The target is a DUF465 domain-containing protein from bacteria, a small, largely helical protein; the sequence shown may be one domain of it. The binder is a nanobody, a single antibody domain that reaches its target mainly through three loops, CDR1, CDR2 and CDR3. Both chains are numbered sequentially from their first residue.

Target sequence: MSLSEEEIEQIKQKLAVLKIEHRDLDTAIGSLQQQAYVDQMQMRRMKKRKLFLKDMIHRLESMLIPDMPA

Starting nanobody: QVQLQESGGGLVQPGGSLRLSCAASGRTFFIFSYGWFRQAPGKGREFVASIDYDGRNTDYTDSVKGRFTISRDNAKNTMYLQMNNLKPEDTATYYCARGLLGGNIRDPNGYMHWGQGTQVTVSS

Predicted complex (target, then binder):
């Protein structure tokens, strides 16, 4: 079942937002890892969120690939 | 165009419960935040509750905290509002709405695409 033009644009807009969030979180994780003390539970939550964002980005990118075989 | 359809409204006695549903068409339900608003006769639309796209964050107007619970099932393209301990002041038409990216979740202008509404009446 193919996506409408509106749905394609919605997915592209969401991808842009998610990629920014992922990059910002990756930078924040890197900054925290350079500190002398790191809250390990905070670090685990941030890494879990980063993985969720990566998976969501992959899912949305996959939806933009046409269903019809090449 | 996305279509939003509310259901589950009705007449209930004070202290009673209702569960509202909001079914969305299309394949992009899971990427949006959603909210519930209500409108009593002669008043503007009032924010009730919101839920972000992944369900991590919810928000409620103060008058419903502890009584109403918003939830979503992305596999069914459906959002819910569980309303417990209903009071006469909860009487209104309830609307679901899809949130704009970056929109203010408490402001009706932060939402696009609205349902037709379902009536909730709390009366003895």
């Amino acid at each position: 079942m193919s996506l409408s033009e509106e749905e394609i644009e919605q997915i592209k807009q969401k991808l842009a937002v998610l990629k920014i969030e992922h990059r910002d979180l990756d930078t924040a994780i890197g900054s925290l890892q350079q500190q002398a003390y790191v809250d390990q539970m905070q670090m685990r939550r941030m890494k879990k969120r980063k993985l969720f964002l990566k998976d969501m980005i992959h899912r949305l990118e996959s939806m933009l690939i046409p269903d019809m075989p090449a | 165009q996305v279509q939003l359809q509310e259901s589950g409204g009705g007449l209930v006695q004070p202290g009673g419960s209702l569960r509202l549903s909001c079914a969305a068409s299309g394949r992009t339900f899971f990427i949006f935040s959603y909210g519930w608003f209500r409108q009593a006769p002669g008043k503007g639309r009032e924010f009730v509750a919101s839920i972000d796209y992944d369900g991590r964050n919810t928000d409620y107007t103060d008058s419903v905290k502890g009584r109403f619970t918003i939830s979503r099932d992305n596999a069914k393209n459906t959002m819910y509002l569980q309303m417990n301990n209903l009071k006469p002041e909860d009487t209104a038409t309830y609307y679901c709405a899809r949130g704009l990216l970056g929109g203010n979740i408490r402001d009706p202008n932060g939402y696009m695409h609205w349902g037709q509404g379902t009536q909730v009446t709390v009366s003895s």

The site lies on two helical stretches of the target. One runs from Glu6 to Glu21 and includes Glu7, Gln10, Ile11, Gln13, Lys14 and Leu18. The other runs from Arg49 to Met63 and includes Phe52, Leu53, Met56, Arg59 and Leu60. Met1 and Leu3, in a loop, complete it. The surface is therefore mixed: greasy side chains sit among glutamates at one end and basic residues elsewhere.

Each variant below is compared with the parent sequence, meaning the best design so far. Both the structures and the effects described here are computed, the effects being judged from the predicted binding interface; nothing was measured in a laboratory.

## Y53K with L101Q

Binder Tyr53, in CDR2, rests on the target's Lys14, Phe52 and Met56 and hydrogen-bonds to its Arg49. Binder Leu101, in CDR3, lies against the target's Gln13. What happens when the first becomes lysine and the second glutamine?

Result: The pair is predicted to destabilize the complex severely, so the parent sequence stays. The model finds no dependable placement, leaving no new contacts to read. A likely factor is charge, since Lys53 would bring a positive group near the target's Lys14 and Arg49, but the two mutations are not separated here.

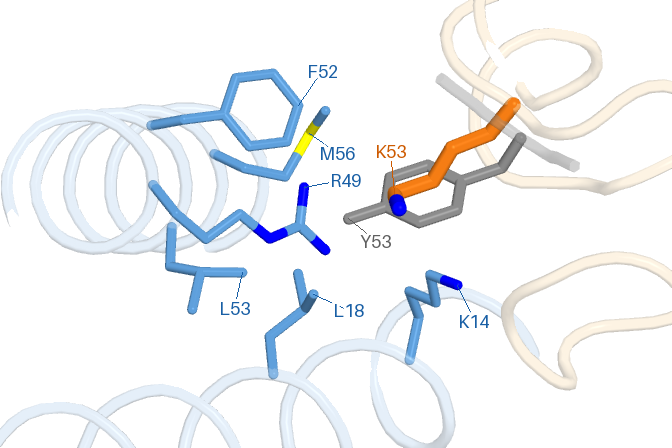
Close-up of Y53K, with the old side chain in gray, the new one in orange and the target's Lys14, Leu18, Arg49, Phe52, Leu53 and Met56 in blue. These views use one predicted model apiece and draw its polar contacts as dashes; the discussion ignores those that don't recur across predictions.

## L101Q

Now the CDR3 mutation is made alone. Leu101 of the binder touches only Gln13 of the target. Does a polar side chain serve better at this position?

Result: L101Q is expected to enhance affinity, and it becomes part of the parent sequence. Gln101 itself makes only faint contact with the target's Val17. Its neighbor, binder Leu100, now rests on Gln13 and Lys14 and forms a backbone hydrogen bond to Lys14, while binder Gln1 loses its backbone hydrogen bond to Glu6. The gain may come from this resettling of CDR3. It also suggests that Y53K caused most of the harm in the previous variant.

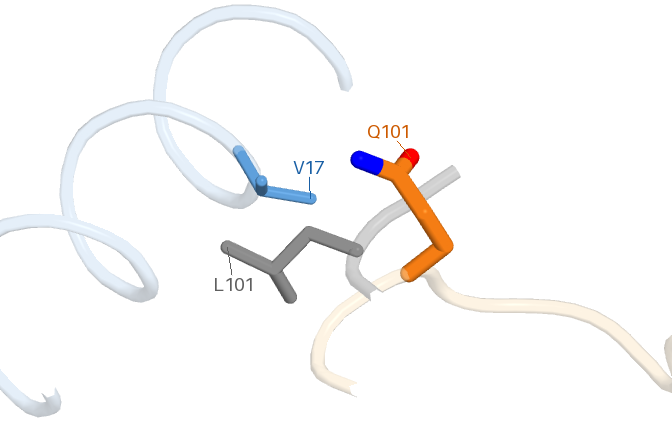
Close-up of L101Q, with the old binder laid onto the new pose and the target's Val17 drawn.

## Y53Q

Binder Tyr53 in CDR2 now touches the target's Lys14, Leu18, Phe52 and Met56, and keeps its hydrogen bond to Arg49. Can glutamine, polar but uncharged, take its place?

Result: Binding is predicted to diminish, and the parent sequence is kept. Gln53 hydrogen-bonds to the target's Lys14 and still touches Phe52, but the contacts with Leu18, Met56 and Arg49 are gone. The probable reason is that glutamine lacks the broad aromatic ring that covered this greasy patch.

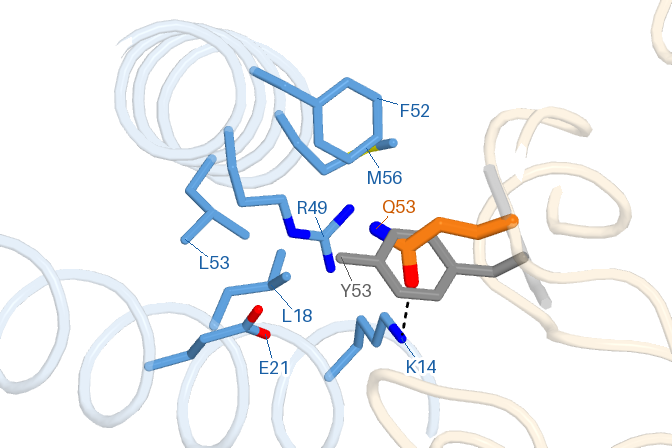
Close-up of Y53Q, with the target's Lys14, Leu18, Glu21, Arg49, Phe52, Leu53 and Met56 drawn.

## I31V

Binder Ile31, in CDR1, sits among the target's Gln10, Ile11, Lys14 and Leu60, and its backbone hydrogen-bonds to Lys14. Valine is also greasy, only slightly smaller. Is that difference tolerated?

Result: I31V is predicted to destabilize the complex by a wide margin, and the mutation is dropped. No reliable pose emerges, so the new contacts are unknown. Valine's smaller size may leave the space beside Ile11 and Leu60 less well filled, though so large an effect from so small a change is not fully explained.

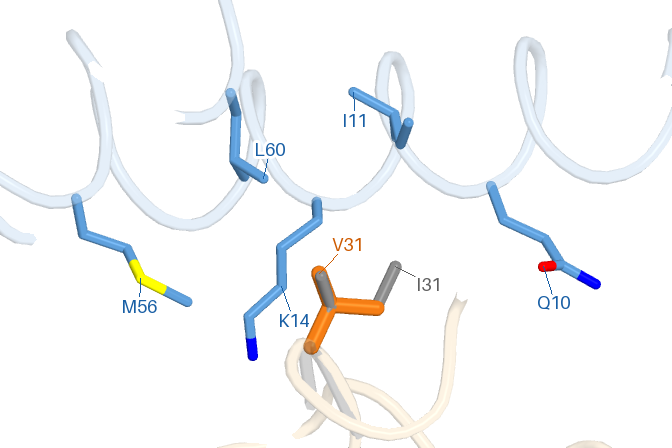
Close-up of I31V, with the variant laid onto the earlier design's pose and the target's Gln10, Ile11, Lys14, Met56 and Leu60 drawn.

## R56L with L100A

Binder Arg56, in CDR2, has no lasting contact with the target in the parent sequence. Binder Leu100, in CDR3, lies against the target's Gln13 and Lys14 and makes a backbone hydrogen bond to Lys14. What is lost if both are replaced, by leucine and alanine?

Result: Affinity is expected to remain about the same, so the parent sequence does not change. Neither Leu56 nor Ala100 holds on to the target. The contacts of Leu100 therefore seem to contribute little, although two opposing effects could also cancel.

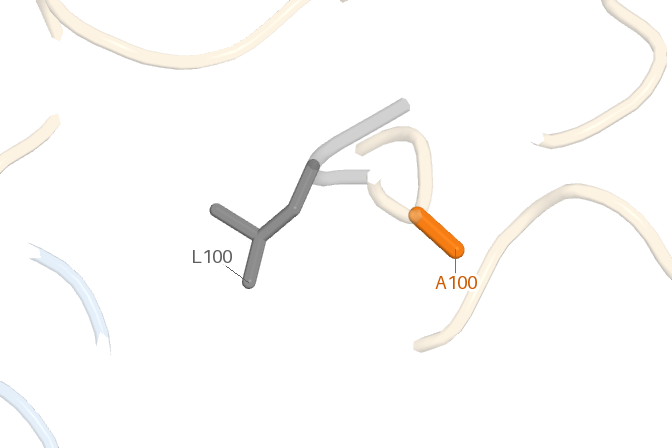
Close-up of L100A, with the old binder laid onto the new pose and no target residue close enough to be drawn.

## F30Y with Q101Y

Binder Phe30, in CDR1, nestles among the target's Met56, Arg59, Leu60 and Met63. Binder Gln101, in CDR3, has only a faint contact with Val17. Both become tyrosine. Does extra aromatic surface with a hydroxyl help?

Result: A large loss of binding is predicted, and neither mutation is carried forward. The modelled complex has no trustworthy placement. At position 30, a polar hydroxyl among greasy neighbors may be unwelcome, but the bulk of Tyr101 could equally be involved.

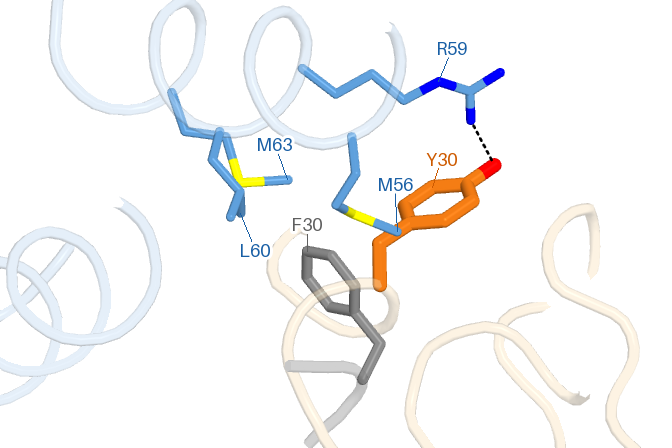
Close-up of F30Y, with the target's Met56, Arg59, Leu60 and Met63 drawn.

## T28P with F30Y

Binder Thr28, in CDR1, touches the target's Glu7 and Ile11 and hydrogen-bonds to Gln10. Two residues along, Phe30 keeps its greasy surroundings. How does the loop respond to proline at 28 and tyrosine at 30?

Result: This variant, too, is predicted to destabilize the complex strongly, and the parent sequence stands. Again there is no dependable pose to interpret. F30Y has now appeared in two heavily weakened variants, which fits a dislike of the added hydroxyl. Proline, which is rigid and cannot replace threonine's hydrogen bond, may share the blame.

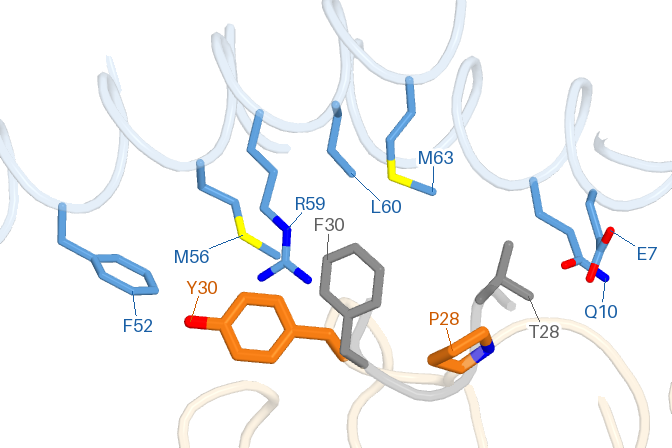
Close-up of F30Y and T28P, with the variant laid onto the earlier design's pose and the target's Glu7, Gln10, Phe52, Met56, Arg59, Leu60 and Met63 drawn.

## L100R

Binder Leu100 in CDR3 still touches the target's Gln13 and Lys14, with its backbone hydrogen bond to Lys14. Here it alone is changed, to a long, positively charged arginine. Does the charge matter?

Result: Hardly any change in affinity is expected, and the parent sequence is retained. Arg100 makes no lasting contact with the target, while binder Arg27 in CDR1 comes to rest on Met1. Arginine probably avoids a penalty because it is not held against the target's Lys14. As with alanine, losing leucine's contacts appears to cost little.

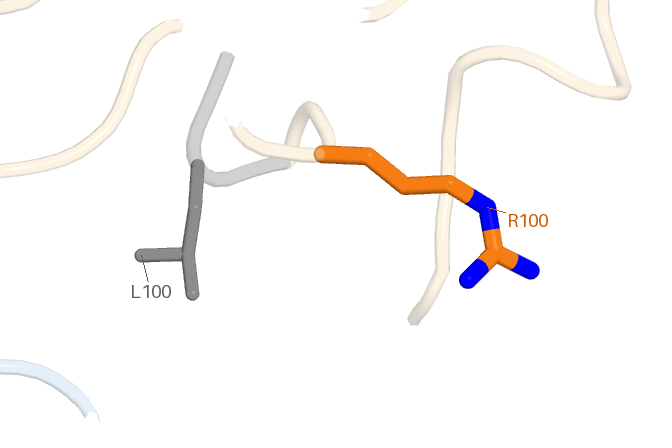
Close-up of L100R, with the old binder laid onto the new pose and no target residue close enough to be drawn.

## T28M

Binder Thr28 in CDR1 contacts the target's Glu7 and Ile11 and hydrogen-bonds to Gln10. Methionine is longer and greasier. Is more surface contact worth more than the hydrogen bond?

Result: T28M is expected to reduce affinity, so threonine remains. Met28 does reach more of the target, touching Glu7, Gln10, Ile11 and Met63. Around it, however, binder Phe30 loses Met63, and binder Arg27 gives up Leu3 and its backbone hydrogen bond to Glu7, gaining a salt bridge with Glu7 and a hydrogen bond to the backbone of Ser2. The long side chain may be crowding its neighbors.

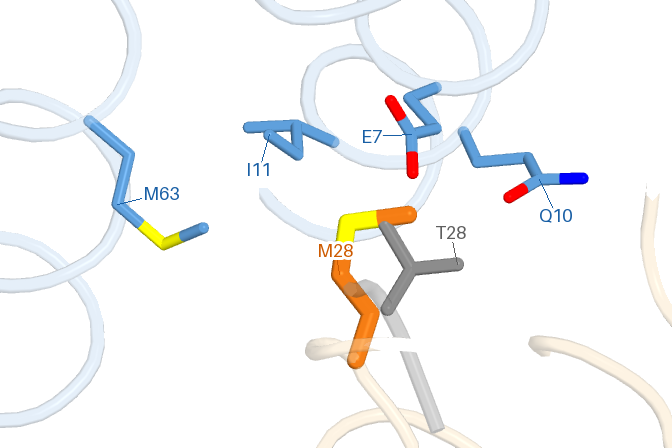
Close-up of T28M, with the target's Glu7, Gln10, Ile11 and Met63 drawn.

## T28I with Y53F

Isoleucine at 28 is greasy but more compact than methionine. Phenylalanine at 53 keeps tyrosine's ring without its hydroxyl. The binder's Thr28 hydrogen-bonds to the target's Gln10, and its Tyr53 to Arg49. Can the interface give up both bonds?

Result: Binding is predicted to diminish, and the parent sequence is unchanged. Ile28 touches Glu7, Gln10 and Ile11, while Phe53 keeps all of tyrosine's neighbors, Lys14, Leu18, Phe52 and Met56. What disappears is the pair of hydrogen bonds, a plausible cause, though this variant cannot say which one matters more.

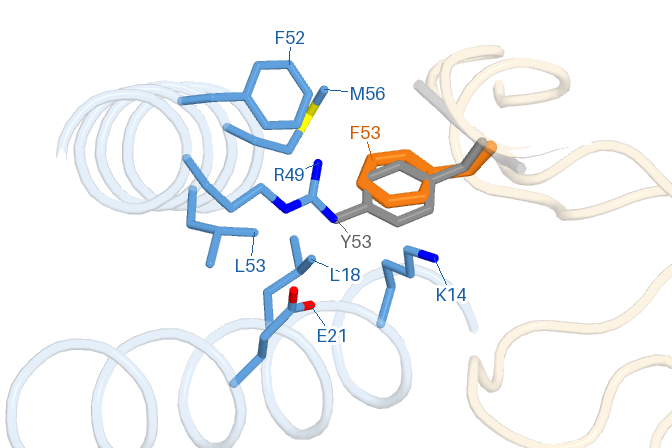
Close-up of Y53F, with the target's Lys14, Leu18, Glu21, Arg49, Phe52, Leu53 and Met56 drawn.

## T28L with F30K

Both mutations fall in CDR1. Thr28 of the binder has its contacts with the target's Glu7, Ile11 and Gln10; Phe30 lies among Met56, Arg59, Leu60 and Met63. What do leucine and lysine do in their places?

Result: The complex is predicted to be greatly destabilized, and both mutations are set aside. Leu28 rests on Glu7, Gln10 and Ile11, but Lys30 keeps only a trace of contact with Met56. Binder Arg27 trades its backbone hydrogen bond to Glu7 for a salt bridge with the same residue and also bonds to the backbone of Ser2. A charged lysine suits neither the greasy neighbors nor nearby Arg59, so F30K is the likelier culprit, though not an isolated one.

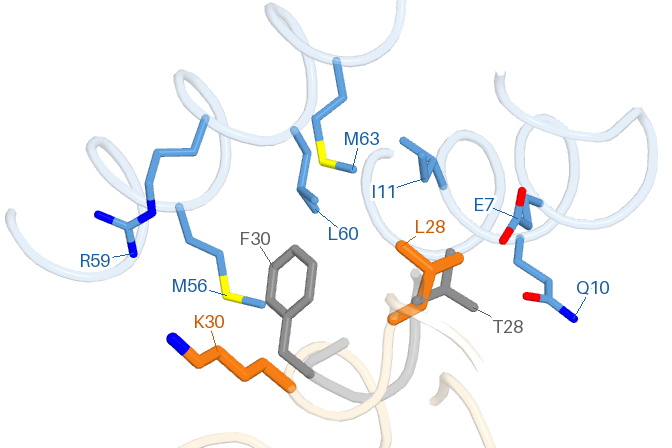
Close-up of T28L and F30K, with the target's Glu7, Gln10, Ile11, Met56, Arg59, Leu60 and Met63 drawn.

## F32N

Binder Phe32, in CDR1, has a single neighbor on the target, Gln10. Would asparagine, small and polar, be a fair exchange beside a polar residue?

Result: F32N is predicted to weaken binding drastically, and phenylalanine stays. The model offers no reliable pose. Asparagine cannot supply the broad ring that covers Gln10, yet one lost contact hardly accounts for so large a drop; Phe32 may also help hold the loop's shape.

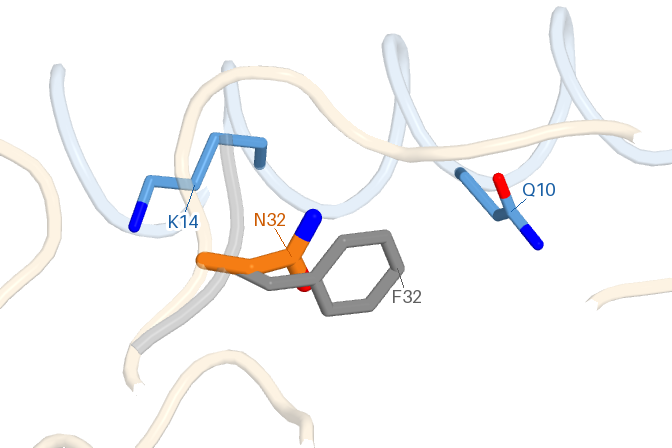
Close-up of F32N, with the variant laid onto the earlier design's pose and the target's Gln10 and Lys14 drawn.

## Y34M with L100V

Binder Tyr34, in CDR1, does not touch the target. Binder Leu100 in CDR3 has its contacts with Gln13 and Lys14. One becomes methionine, the other valine. Can mutations so far from the main contacts matter?

Result: Together they are predicted to boost binding, and both enter the parent sequence. Neither Met34 nor Val100 holds on to the target, so the contacts do not explain the gain. An effect within the nanobody itself is possible, and the credit cannot be divided between the two.

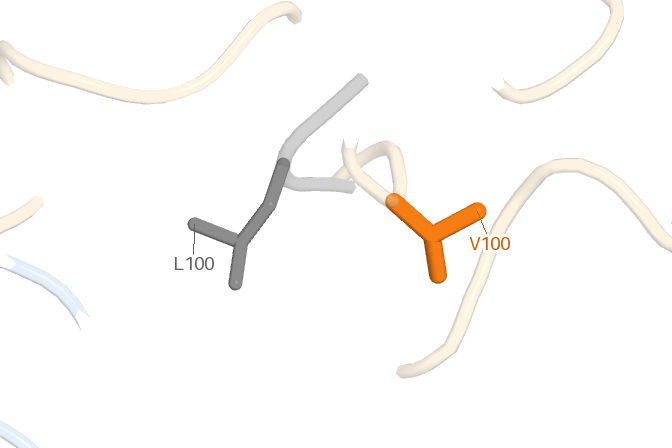
Close-up of L100V, with the old binder laid onto the new pose and no target residue close enough to be drawn.

## F32Y with D54P

Binder Phe32 in CDR1 touches the target's Gln10. Binder Asp54, in CDR2, forms a salt bridge with Arg49 and lies against Phe52. What follows from tyrosine at 32 and proline at 54?

Result: A severe loss of affinity is expected, leaving the parent sequence as it was. No dependable placement is found. Proline has no charge with which to answer the target's Arg49, which offers a sensible reason, but the share due to Tyr32 remains unknown.

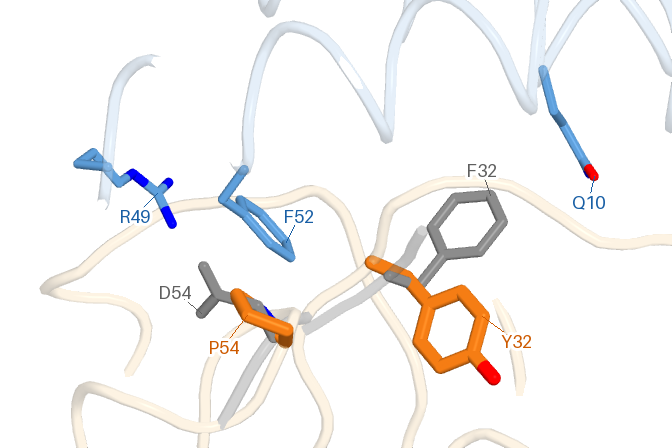
Close-up of D54P and F32Y, with the variant laid onto the earlier design's pose and the target's Gln10, Arg49 and Phe52 drawn.

## T28I with S33D

T28I returns, this time with a second CDR1 mutation. Binder Thr28 touches the target's Glu7 and Ile11 and hydrogen-bonds to Gln10; binder Ser33 touches nothing on the target. Does this pairing fare differently?

Result: It is predicted to stabilize the complex, and both mutations join the parent sequence. Ile28 rests on Glu7, Gln10 and Ile11, while Asp33 stays clear of the target. Elsewhere, binder Arg98 forms a salt bridge with Glu6, and Gln101 hydrogen-bonds to both the side chain and the backbone of Gln10; binder Ile31 loses Ile11. The new polar contacts in CDR3 probably help, but which mutation brings them about is unclear.

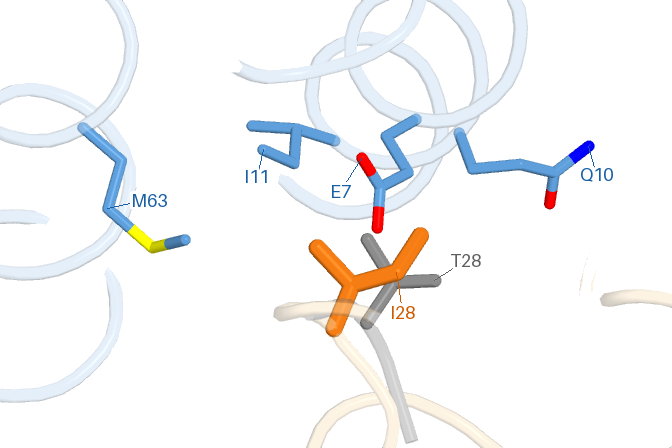
Close-up of T28I, with the target's Glu7, Gln10, Ile11 and Met63 drawn.

## I31D with Y53F

Binder Ile31 in CDR1 now lies against the target's Gln10, Lys14 and Leu60, with its backbone hydrogen bond to Lys14. Binder Tyr53 in CDR2 touches Lys14, Phe52 and Met56 and bonds to Arg49. Might aspartate at 31 profit from the nearby lysine while phenylalanine fills position 53?

Result: The complex is predicted to be strongly destabilized, and the parent sequence is kept. No trustworthy pose is available. Placing a charge beside greasy Leu60 probably outweighs any attraction to Lys14, though Y53F may add to the loss.

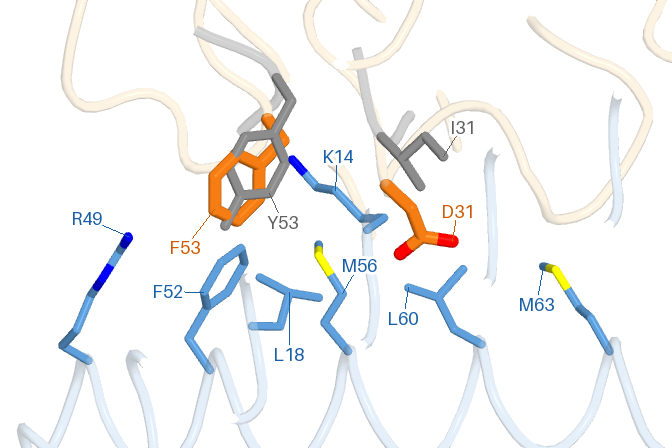
Close-up of Y53F and I31D, with the target's Lys14, Leu18, Arg49, Phe52, Met56, Leu60 and Met63 drawn.

## I31L with Q101V

Leucine has the same size as isoleucine but a different shape. Binder Ile31 keeps the contacts just described. Binder Gln101 in CDR3 hydrogen-bonds to Gln10 and to the backbones of Gln10 and Lys14, and lies against Gln13 and Lys14. What if 101 becomes greasy valine at the same time?

Result: Affinity is expected to fall sharply, and neither mutation is kept. Leu31 touches Ile11, Lys14 and Leu60 and retains the backbone bond to Lys14. Val101 only grazes Gln13, Lys14 and Val17. Also lost are the Arg98 salt bridge with Glu6, the Arg27 backbone bond to Glu7 and the contact of Tyr53 with Met56. Valine cannot form glutamine's side-chain hydrogen bonds, a likely part of the cause.

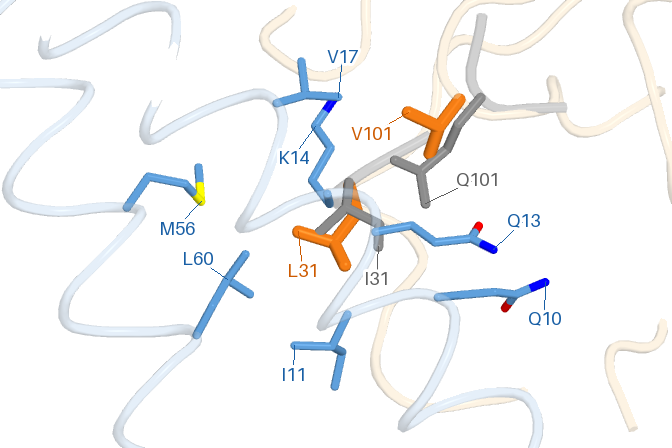
Close-up of I31L and Q101V, with the target's Gln10, Ile11, Gln13, Lys14, Val17, Met56 and Leu60 drawn.

## The best design

The overall best is the parent sequence as it now stands, carrying T28I, S33D, Y34M, L100V and L101Q. It is predicted to bind far better than the starting nanobody, with a confidently modelled interface.

Final nanobody: QVQLQESGGGLVQPGGSLRLSCAASGRIFFIFDMGWFRQAPGKGREFVASIDYDGRNTDYTDSVKGRFTISRDNAKNTMYLQMNNLKPEDTATYYCARGVQGGNIRDPNGYMHWGQGTQVTVSS

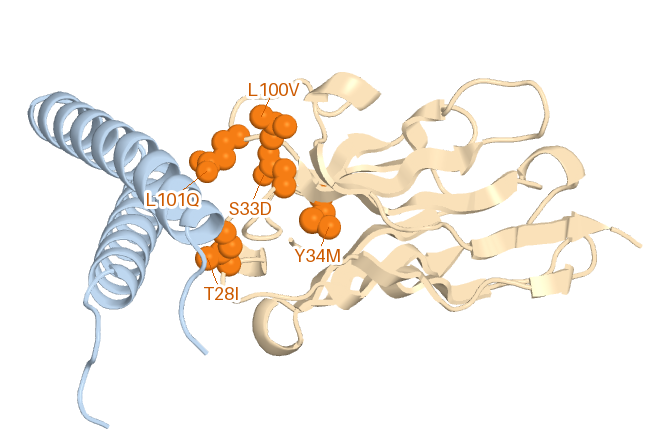
The whole final complex, with the target in pale blue, the binder in pale orange and the side chains that differ from the start shown as orange spheres.

## What this target wants from a binder

The predictions favor a greasy CDR1 set between the two helical stretches. Position 30 should stay phenylalanine, facing Met56, Arg59, Leu60 and Met63; tyrosine and lysine there appear only in heavily weakened variants, always with a partner mutation. Position 31 favors isoleucine: valine alone does great harm, and aspartate and leucine fail in company. Position 32 favors phenylalanine, with asparagine clearly poor and tyrosine unresolved. At 28, compact isoleucine is acceptable in the best design, while methionine is too much.

In CDR2, tyrosine at 53 is favored for both its ring and its hydrogen bond to Arg49. Glutamine is worse, lysine probably much worse, and phenylalanine has appeared only in weakened pairs. Aspartate at 54 answers Arg49 with the opposite charge, and proline there is best avoided, though it was never tested alone.

In CDR3, glutamine at 101 is favored over leucine, and Arg98 can pair with Glu6. Position 100 is tolerant, since alanine and arginine change little. Arg27, never mutated, reaches Met1, Leu3, Glu7 and Met63 and is sensibly left alone. In general, the predictions favor keeping new charges and polar groups out of the greasy center, and matching the target's charged residues with opposite charges or hydrogen bonds at its edges.